# Nanobody edits against a plant GH18 domain

The target is a GH18 domain-containing protein from the flowering plant group Pentapetalae, and the sequence shown may be just one domain of it. The site combines strands, a neighbouring helix and loops, with many hydrophobic side chains.

Target sequence: MAYDFNSPGRSTVTGPPAALYNPGTQLSGDYGIRSWTQSGSGIPSNKLVLGLPFYGYAWRLVAANNHGFSAPASGPAVSPKGELGYGQIKNFISANRATKVYDAAVGSNYCYAGTTWIGYDDTESIRAKVSYVKQNGLLGYFAWHVGADDDGRTLSRAAASEF

Starting nanobody: EVQLVESGGGLVQAGGSLRLFCAASGFIDASSMAAWLRQAPGKRREWVALIEPDGGIHYADSVKDRFTISRDNAKNTVSLQMNSLKPEDTAIYFCARELSPMLFLWGQGTQVTVSS

Structure prediction before any mutation:
């Protein structure tokens, strides 16, 4: 288990902090929901709420040209533990002209510039997660932390529009 | 059976206090992230207080210095002490517990009504 829902302090490779899907592993929202709802004493799906992280984590890449998921990393970047709010991540993208990627199979976004790699949620992955809430009969979603959104409340608006 | 049950709500006059309790039953890690949220009539659900597994505590600005979240890991309970209550604190209060990353179990809520 070289990667999971962990931060750069727990993993030596890049990975989606809040993957919606991660086939072949236990490290996704979808797996967690299926595990908690499908046992003999499982929780009804309409009592479950999907967390929407308005933050991400930054890893320092070992090699700038290896910048996908599961890329070797030497530790956190940008902040002491690598954690950044969405507004801070947008500033990083703009200031460094970072490349943005959305992986629809995982339901997660990331961006990179040089040796800095950031796994986070953007409008694409937020909409996918809210759509998942509706399709699977979940009670709703819970955004943590709405104060970490940007000034235009981009993620909050995307979630509300899709719900 | 895994569930969360809130209690301690009721009617109170402005300036009064209430203590809410959230009891977890079944297989919920006593040290997992716990939160209180509220929803006033016609308003969006808003976060009120949160306690992290490592003990970090966060409050919404509107309740800071008036509300105190606490946790008893041995009893697997979370409580919210609400002091200096105002009419705008009137809402259904919900307890939430993190089951795994990205996934929260939510209680049915307890009504708090603050009269002027």
């Amino acid at each position: 288990m070289a990667y999971d829902f962990n931060s750069p302090g727990r993993s030596t490779v890049t990975g989606p902090p809040a993957a919606l899907y991660n086939p072949g592993t236990q490290l996704s929202g979808d797996y967690g929901i299926r595990s908690w709802t499908q046992s003999g004493s499982g929780i009804p799906s309409n009592k479950l709420v999907l967390g929407l992280p308005f933050y991400g984590y930054a890893w320092r890449l070992v090699a700038a040209n290896n910048h996908g998921f599961s890329a070797p990393a030497s530790g956190p970047a940008v902040s002491p533990k690598g954690e950044l709010g969405y507004g801070q991540i947008k500033n990083f993208i703009s200031a460094n002209r970072a490349t943005k990627v959305y992986d629809a199979a995982v339901g997660s976004n990331y961006c990179y510039a040089g040796t800095t790699w950031i796994g986070y949620d953007d409008t694409e992955s937020i909409r996918a997660k809210v759509s998942y809430v509706k399709q699977n009969g979940l009670l709703g979603y819970f955004a943590w932390h709405v104060g970490a959104d940007d000034d235009g409340r981009t993620l909050s608006r995307a979630a509300a529009s899709e719900f | 059976e895994v569930q969360l049950v809130e209690s301690g709500g009721g009617l109170v006059q402005a300036g009064g206090s209430l203590r809410l309790f959230c009891a977890a039953s079944g297989f919920i890690d006593a040290s997992s992230m716990a939160a209180w949220l509220r929803q006033a009539p016609g308003k969006r659900r808003e976060w009120v207080a949160l306690i992290e597994p490592d003990g970090g505590i966060h409050y919404a600005d509107s309740v800071k210095d008036r509300f105190t979240i606490s946790r008893d890991n041995a009893k697997n309970t979370v409580s919210l002490q609400m002091n200096s209550l105002k009419p705008e604190d009137t809402a259904i209060y919900f307890c939430a517990r993190e089951l795994s990353p990205m996934l929260f179990l939510w209680g049915q809520g307890t009504q708090v009504t603050v009269s002027s």

Nothing here was measured: both structures and binding effects are computed predictions. Numbering is sequential along each chain, not an antibody scheme. Residues belong to the nanobody unless marked as the target's, and the baseline is the best design so far.

## 1. Leu99 to Tyr, Leu103 to Pro

In CDR3, Leu99 touched target Trp36, and Leu103 lay against target Ile33, Trp36 and Leu48. Predicted binding was far weaker, and no reliable pose emerged. Proline may have removed hydrophobic contact and distorted the loop, though tyrosine could have contributed.

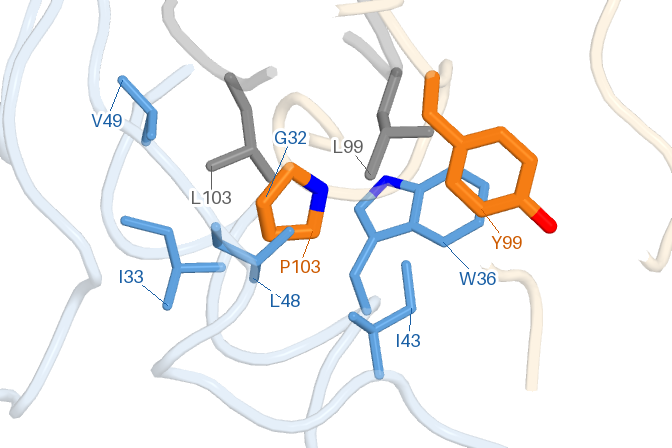
Leu99 to Tyr and Leu103 to Pro, overlaid on the earlier pose near target Ile33, Trp36 and Leu48, with old side chains gray, new ones orange and target residues blue. These views use one predicted model apiece and draw its polar contacts as dashes; a bond that most other predictions lack is treated as absent in the text.

## 2. Leu50 to Gly, Leu103 to Gly, Phe104 to Tyr

Leu50 in CDR2 touched target Trp144, Leu103 occupied its hydrophobic patch, and Phe104 met target Gly51 and Phe142, with backbone hydrogen bonding to target Val49. The modelled interaction got much weaker. Tyr104 kept those contacts while both glycines only grazed the target, suggesting that lost leucine bulk was responsible.

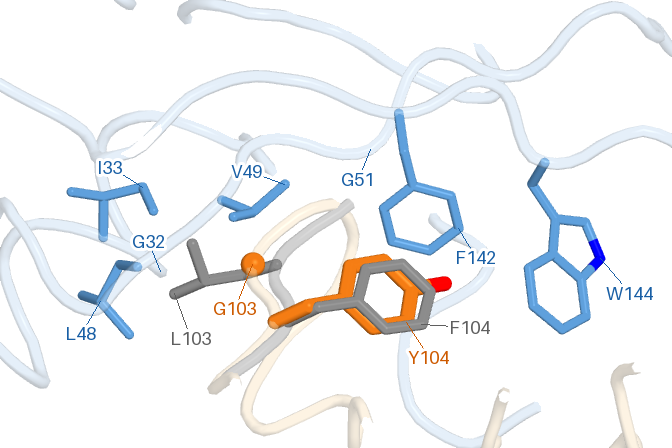
Leu103 to Gly and Phe104 to Tyr, with target Ile33, Val49 and Phe142.

## 3. Phe27 to Leu, Leu103 to Gly

Phe27 in CDR1 only brushed target Trp36, one of Leu103's partners. These edits were predicted to impair binding severely. Leu27 remained marginal, and new hydrogen bonds from Leu99 and Ser100 to the target helix apparently could not compensate for the missing Leu103 side chain.

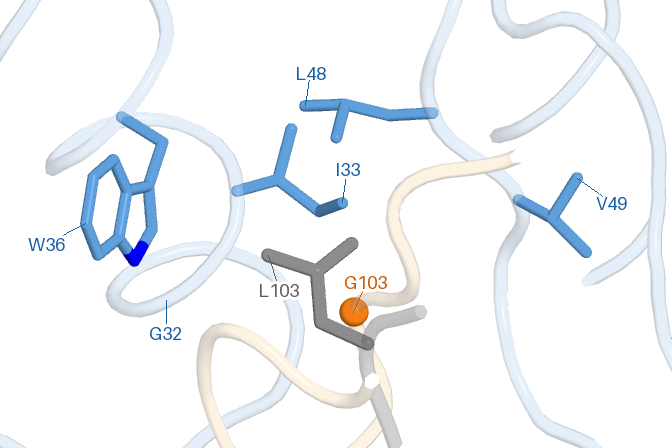
Leu103 to Gly, with target Ile33, Trp36 and Leu48.

## 4. Ala96 to Met, Met102 to Phe

In CDR3, Ala96 had no steady contact. Met102 touched target Phe5, Ala18, Gly29, Leu50 and Lys129, with backbone hydrogen bonding to target Gly51. Predicted binding was stronger, and this became the baseline. Met96 reached target Phe142, while Phe102 kept the backbone bonding and settled among target Asp4, Phe5, Pro17, Ala18, Gly51 and Pro53. Either the longer reach or the flat ring could have improved the fit.

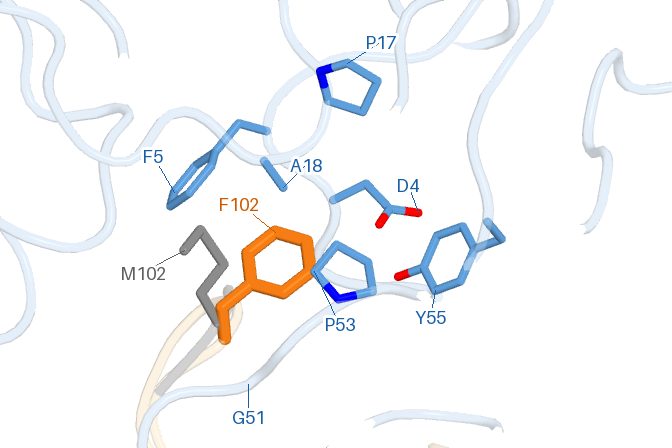
Met102 to Phe, with target Phe5, Pro17, Ala18 and Pro53.

## 5. Pro101 to Phe, Phe102 to Glu

Pro101 rested against target Tyr3 and Phe5, beside the newly placed Phe102. The pair was predicted to weaken binding. Phe101 added target Asp4 and Ala18, but Glu102 retained only target Gly51 and Pro53. A carboxylate probably suits this largely nonpolar pocket poorly.

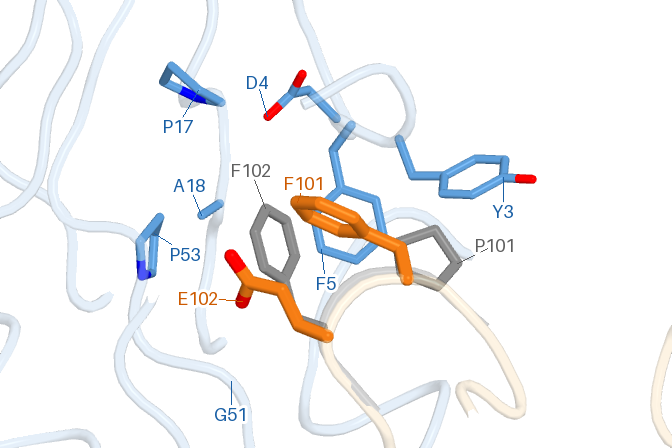
Pro101 to Phe and Phe102 to Glu, with target Tyr3, Phe5 and Pro53.

## 6. Leu99 to Phe, Leu105 to Phe

These CDR3 leucines touched target Trp36 and Lys47, respectively. Predicted binding was essentially unchanged, so the baseline stayed. Both rings reached target Leu48, but Leu103 lost target Trp36 and Leu48, and framework Trp106 lost its backbone bonding to target Lys47. Gains and losses seem to have cancelled.

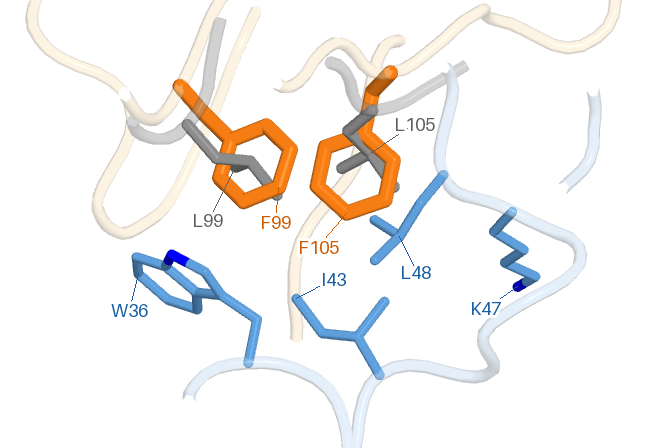
Leu99 to Phe and Leu105 to Phe, with target Trp36, Lys47 and Leu48.

## 7. Met33 to Arg, Pro53 to Ser

Met33 in CDR1 grazed target Tyr3, and Pro53 in CDR2 leaned on it. The modelled interaction got stronger, and both edits were carried forward. Ser53 made little contact, but Arg33 hydrogen-bonded to target Tyr55 and lay against target Trp144. Glu52 and Phe104 also engaged that tryptophan as Trp47 and His58 left it, so the benefit may have come from the wider rearrangement.

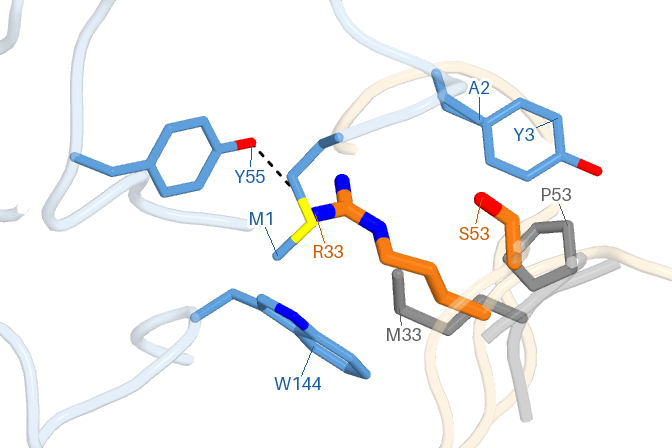
Met33 to Arg and Pro53 to Ser, with target Tyr3, Tyr55 and Trp144.

## 8. Ser32 to Asp, Leu50 to Arg

Ser32 in CDR1 skimmed target Tyr3, while Leu50 touched target Phe142, Trp144 and His145. Predicted binding was weaker. Asp32 stayed peripheral, and Arg50 hydrogen-bonded to target His145 but left Phe142. Trp106 also lost target Lys47 and Leu139. This aromatic surface may prefer a compact, nonpolar partner.

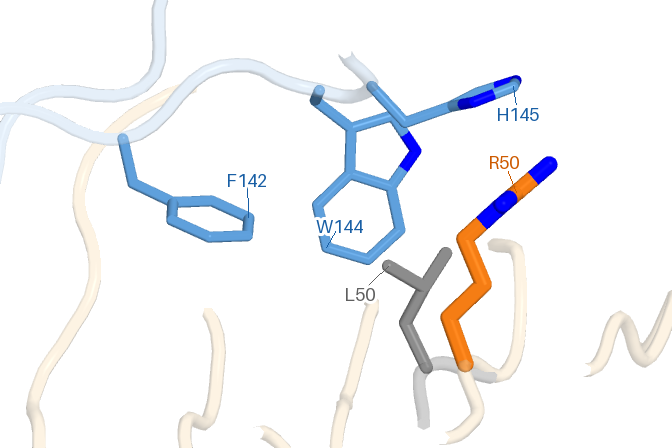
Leu50 to Arg, with target Phe142, Trp144 and His145.

## 9. Arg33 to Asn, Ser53 to Gly, Phe102 to Gly

Arg33 engaged target Tyr55 and Trp144, Ser53 brushed the target's N-terminus, and Phe102 filled the pocket by target Phe5. The combination was predicted to weaken binding greatly. Asn33 kept only target Trp144, Gly53 lost contact, and Gly102 retained just its backbone bonding. Emptying the pocket was probably the main cost.

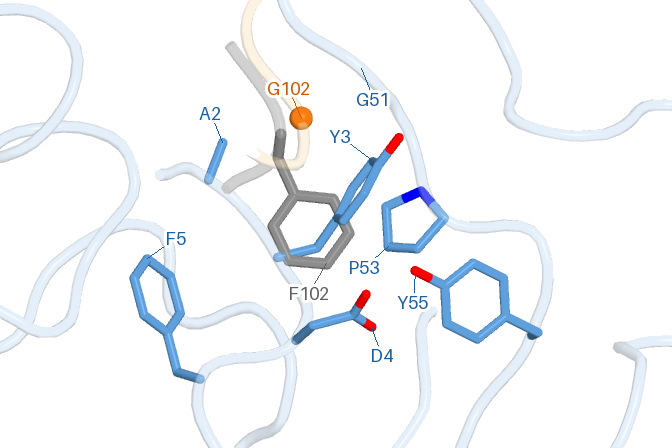
Phe102 to Gly, with target Phe5, Gly51, Pro53 and Tyr55.

## 10. Leu99 to Pro, Leu105 to Lys

Leu99 sat against target Trp36, and Leu105 against target Lys47. The modelled interaction got far weaker. The pose shifted, and although Pro99 still touched the tryptophan, Lys105 made only glancing contact and Trp106 lost its backbone bonding. Proline's backbone constraint or repulsion between the lysines could explain this.

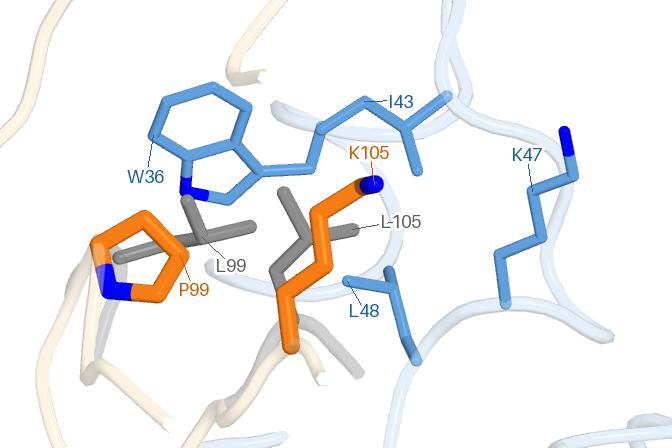
Leu99 to Pro and Leu105 to Lys, with target Trp36 and Lys47.

## 11. Ile51 to Leu, Met96 to Leu, Glu98 to Lys

Ile51 in CDR2 grazed target Trp144, Met96 spanned target Val49 and Phe142, and Glu98 in CDR3 touched target Tyr3. These edits were predicted to impair binding. Leu51 stayed marginal, Lys98 gained a hydrogen bond to target Ala2's backbone, and Leu96 lost target Val49. The shorter reach may have mattered, as may the charge reversal.

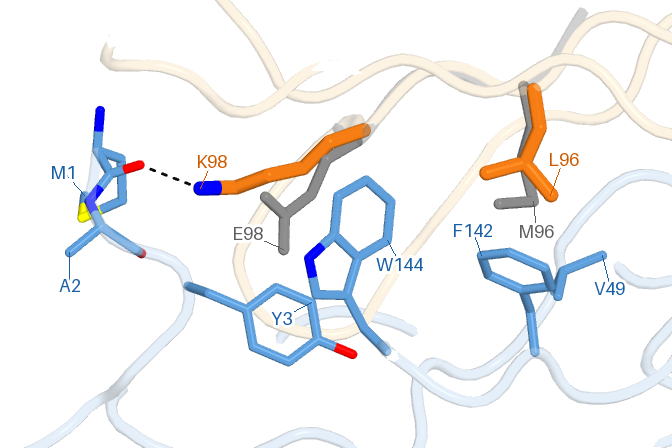
Met96 to Leu and Glu98 to Lys, with target Ala2, Tyr3, Val49 and Phe142.

## 12. Ala34 to Met, Met96 to Phe, Ser100 to Phe

Ala34 hardly met target Trp144, Met96 touched target Val49 and Phe142, and Ser100 hydrogen-bonded to target Trp36. Predicted binding came out weaker. Met34 and Phe96 kept their predecessors' partners, while Phe100 traded the hydrogen bond for target Phe5, Tyr31 and Gly32. Trp106 again lost its backbone bonding, perhaps because the extra bulk displaced the loop.

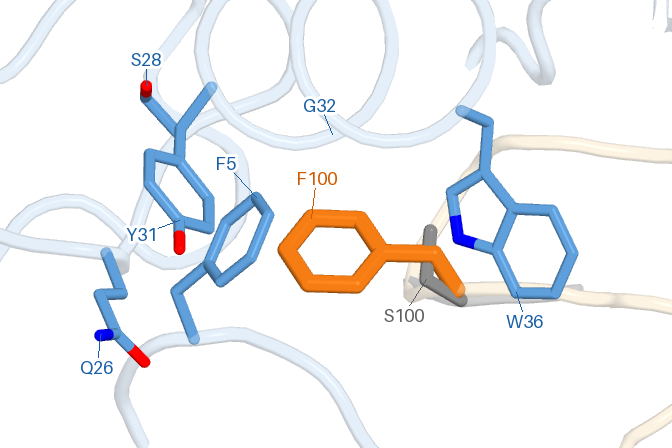
Ser100 to Phe, with target Phe5, Tyr31, Gly32 and Trp36.

## 13. Asp29 to Gly, Pro101 to Ile

Asp29 in CDR1 brushed target Tyr3, and Pro101 touched target Tyr3 and Phe5. The modelled interaction weakened. Gly29 had no steady contact and Ile101 added target Asp4, but Met96 lost target Val49 and Trp106 its backbone bonding. Proline's rigidity may help position the rest of CDR3.

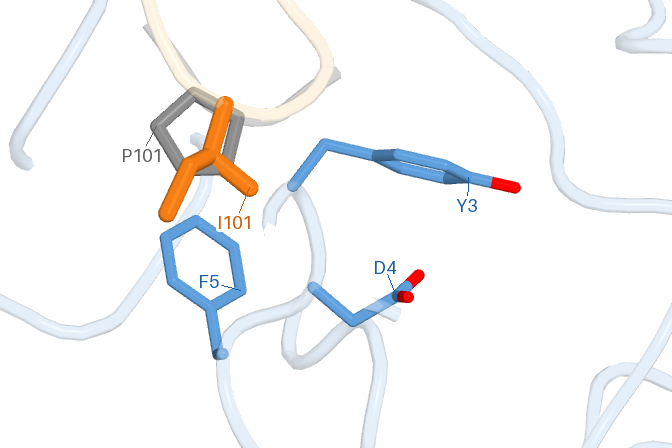
Pro101 to Ile, with target Tyr3, Asp4 and Phe5.

## 14. Arg33 to Val, Pro101 to Val

Arg33 contacted target Tyr55 and Trp144, and Pro101 the target's N-terminal rings. This variant was predicted to weaken binding. Val101 added target Asp4, but Val33 had no steady partner, and Glu52 ceded target Trp144 to Trp47 and His58. Undoing variant 7's arrangement or removing proline could each have been costly.

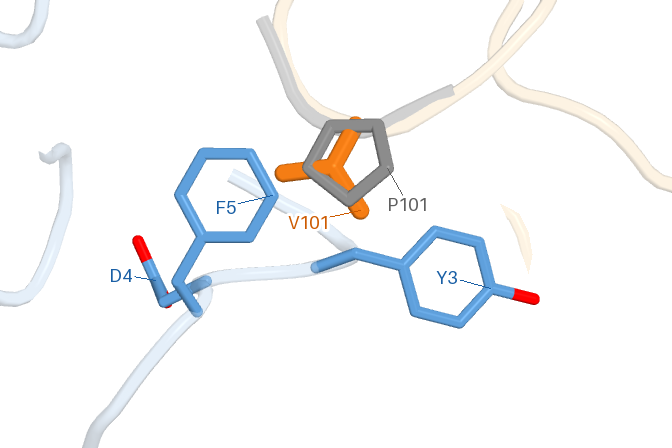
Pro101 to Val, with target Tyr3, Asp4 and Phe5.

## 15. Asp29 to Phe, Ala30 to Gly, Arg33 to Asn

In CDR1, Asp29 grazed target Tyr3, Ala30 had no steady contact, and Arg33 met target Tyr55 and Trp144. The trio was predicted to improve binding and became the baseline. Phe29 and Gly30 remained peripheral, Asn33 kept target Trp144, and Phe102 regained target Pro17, while the hydrogen bonds from positions 33 and 52 disappeared. The contacts do not readily explain the gain, but Asn33's presence here points further to Gly102 as variant 9's problem.

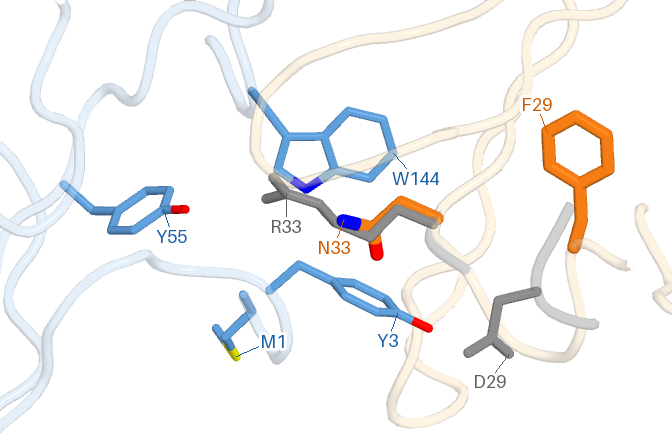
Asp29 to Phe and Arg33 to Asn, with target Tyr3, Tyr55 and Trp144.

## 16. Pro101 to Glu, Phe104 to Leu

Pro101 lay against target Tyr3 and Phe5, and Phe104 against target Gly51 and Trp144. Predicted binding was much weaker. Glu101 hydrogen-bonded to target Asp4's backbone, but that put like charges close together. Leu104 contacted only target Val49, suggesting that a ring is needed to reach the tryptophan.

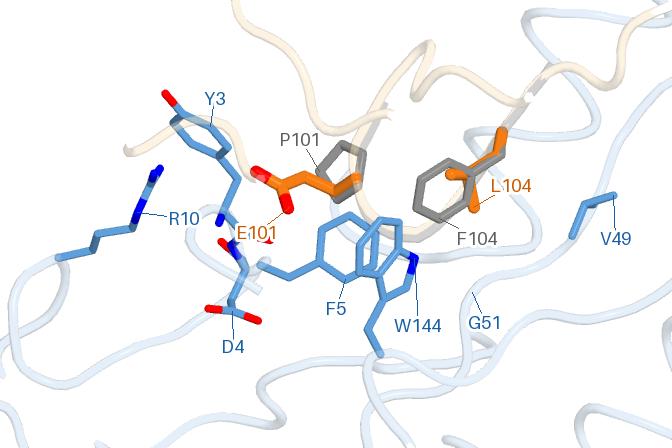
Pro101 to Glu and Phe104 to Leu, with target Asp4, Val49 and Trp144.

## 17. Phe102 to Thr, Phe104 to Val

Phe102 occupied the pocket by target Phe5, and Phe104 reached target Gly51 and Trp144. The edits were predicted to impair binding sharply. Both positions kept their backbone bonding, but Thr102 otherwise touched only target Phe5 and Ala18, and Val104 only target Val49. A new salt bridge from Glu1 to target Lys47 apparently could not offset the lost rings.

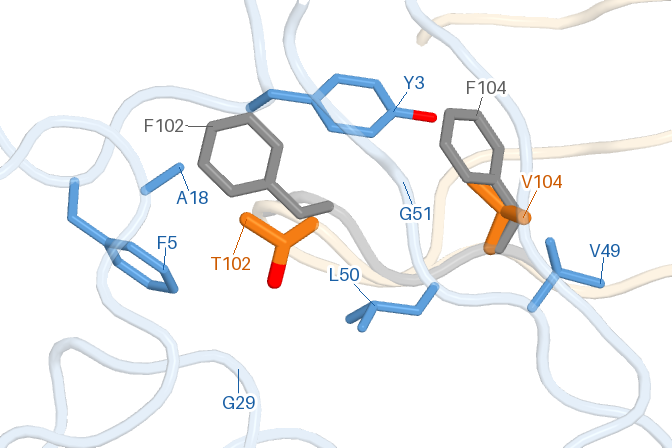
Phe102 to Thr and Phe104 to Val, with target Phe5, Ala18, Val49 and Gly51.

## The best design

Variant 15 was best overall, with a confidently modelled interface and far stronger predicted binding than the start. Its net edits were Asp29 to Phe, Ala30 to Gly, Met33 to Asn, Pro53 to Ser, Ala96 to Met and Met102 to Phe.

Final nanobody: EVQLVESGGGLVQAGGSLRLFCAASGFIFGSSNAAWLRQAPGKRREWVALIESDGGIHYADSVKDRFTISRDNAKNTVSLQMNSLKPEDTAIYFCMRELSPFLFLWGQGTQVTVSS

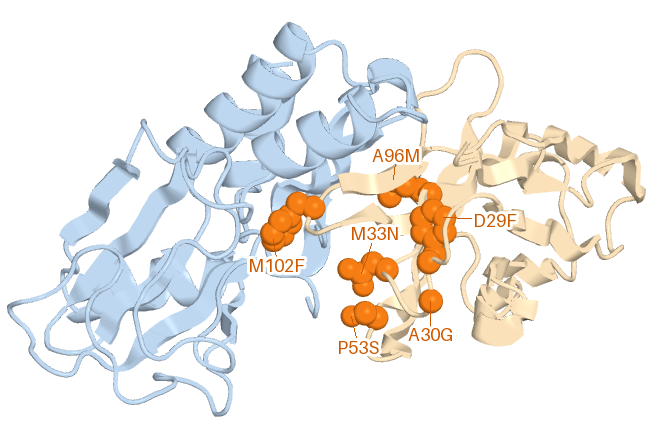
The final complex, with the target pale blue, the nanobody pale orange and side chains that differ from the start as orange spheres.

## What this target wants

The predictions favor a CDR3 that runs along the target's strand, with the backbone of Phe102, Phe104 and Trp106 hydrogen-bonded to target Gly51, Val49 and Lys47. They favor aromatic rings at 102, beside target Phe5 and Pro53, and at 104, beside target Trp144. Between them, Leu103 covers target Ile33, Trp36 and Leu48.

Because edits always came together, individual preferences are inferences. The supporting positions appear to suit rigid Pro101, small polar Ser100, long flexible Met96, hydrophobic residues at 50, 99 and 105, and Asn or Arg at 33 against target Trp144.

The predictions argue against shrinking positions 102 to 104, putting proline at 99 or 103, or introducing charges at 50, 101, 102 or 105. Extra hydrogen bonds repeatedly failed to rescue variants that had lost hydrophobic contact.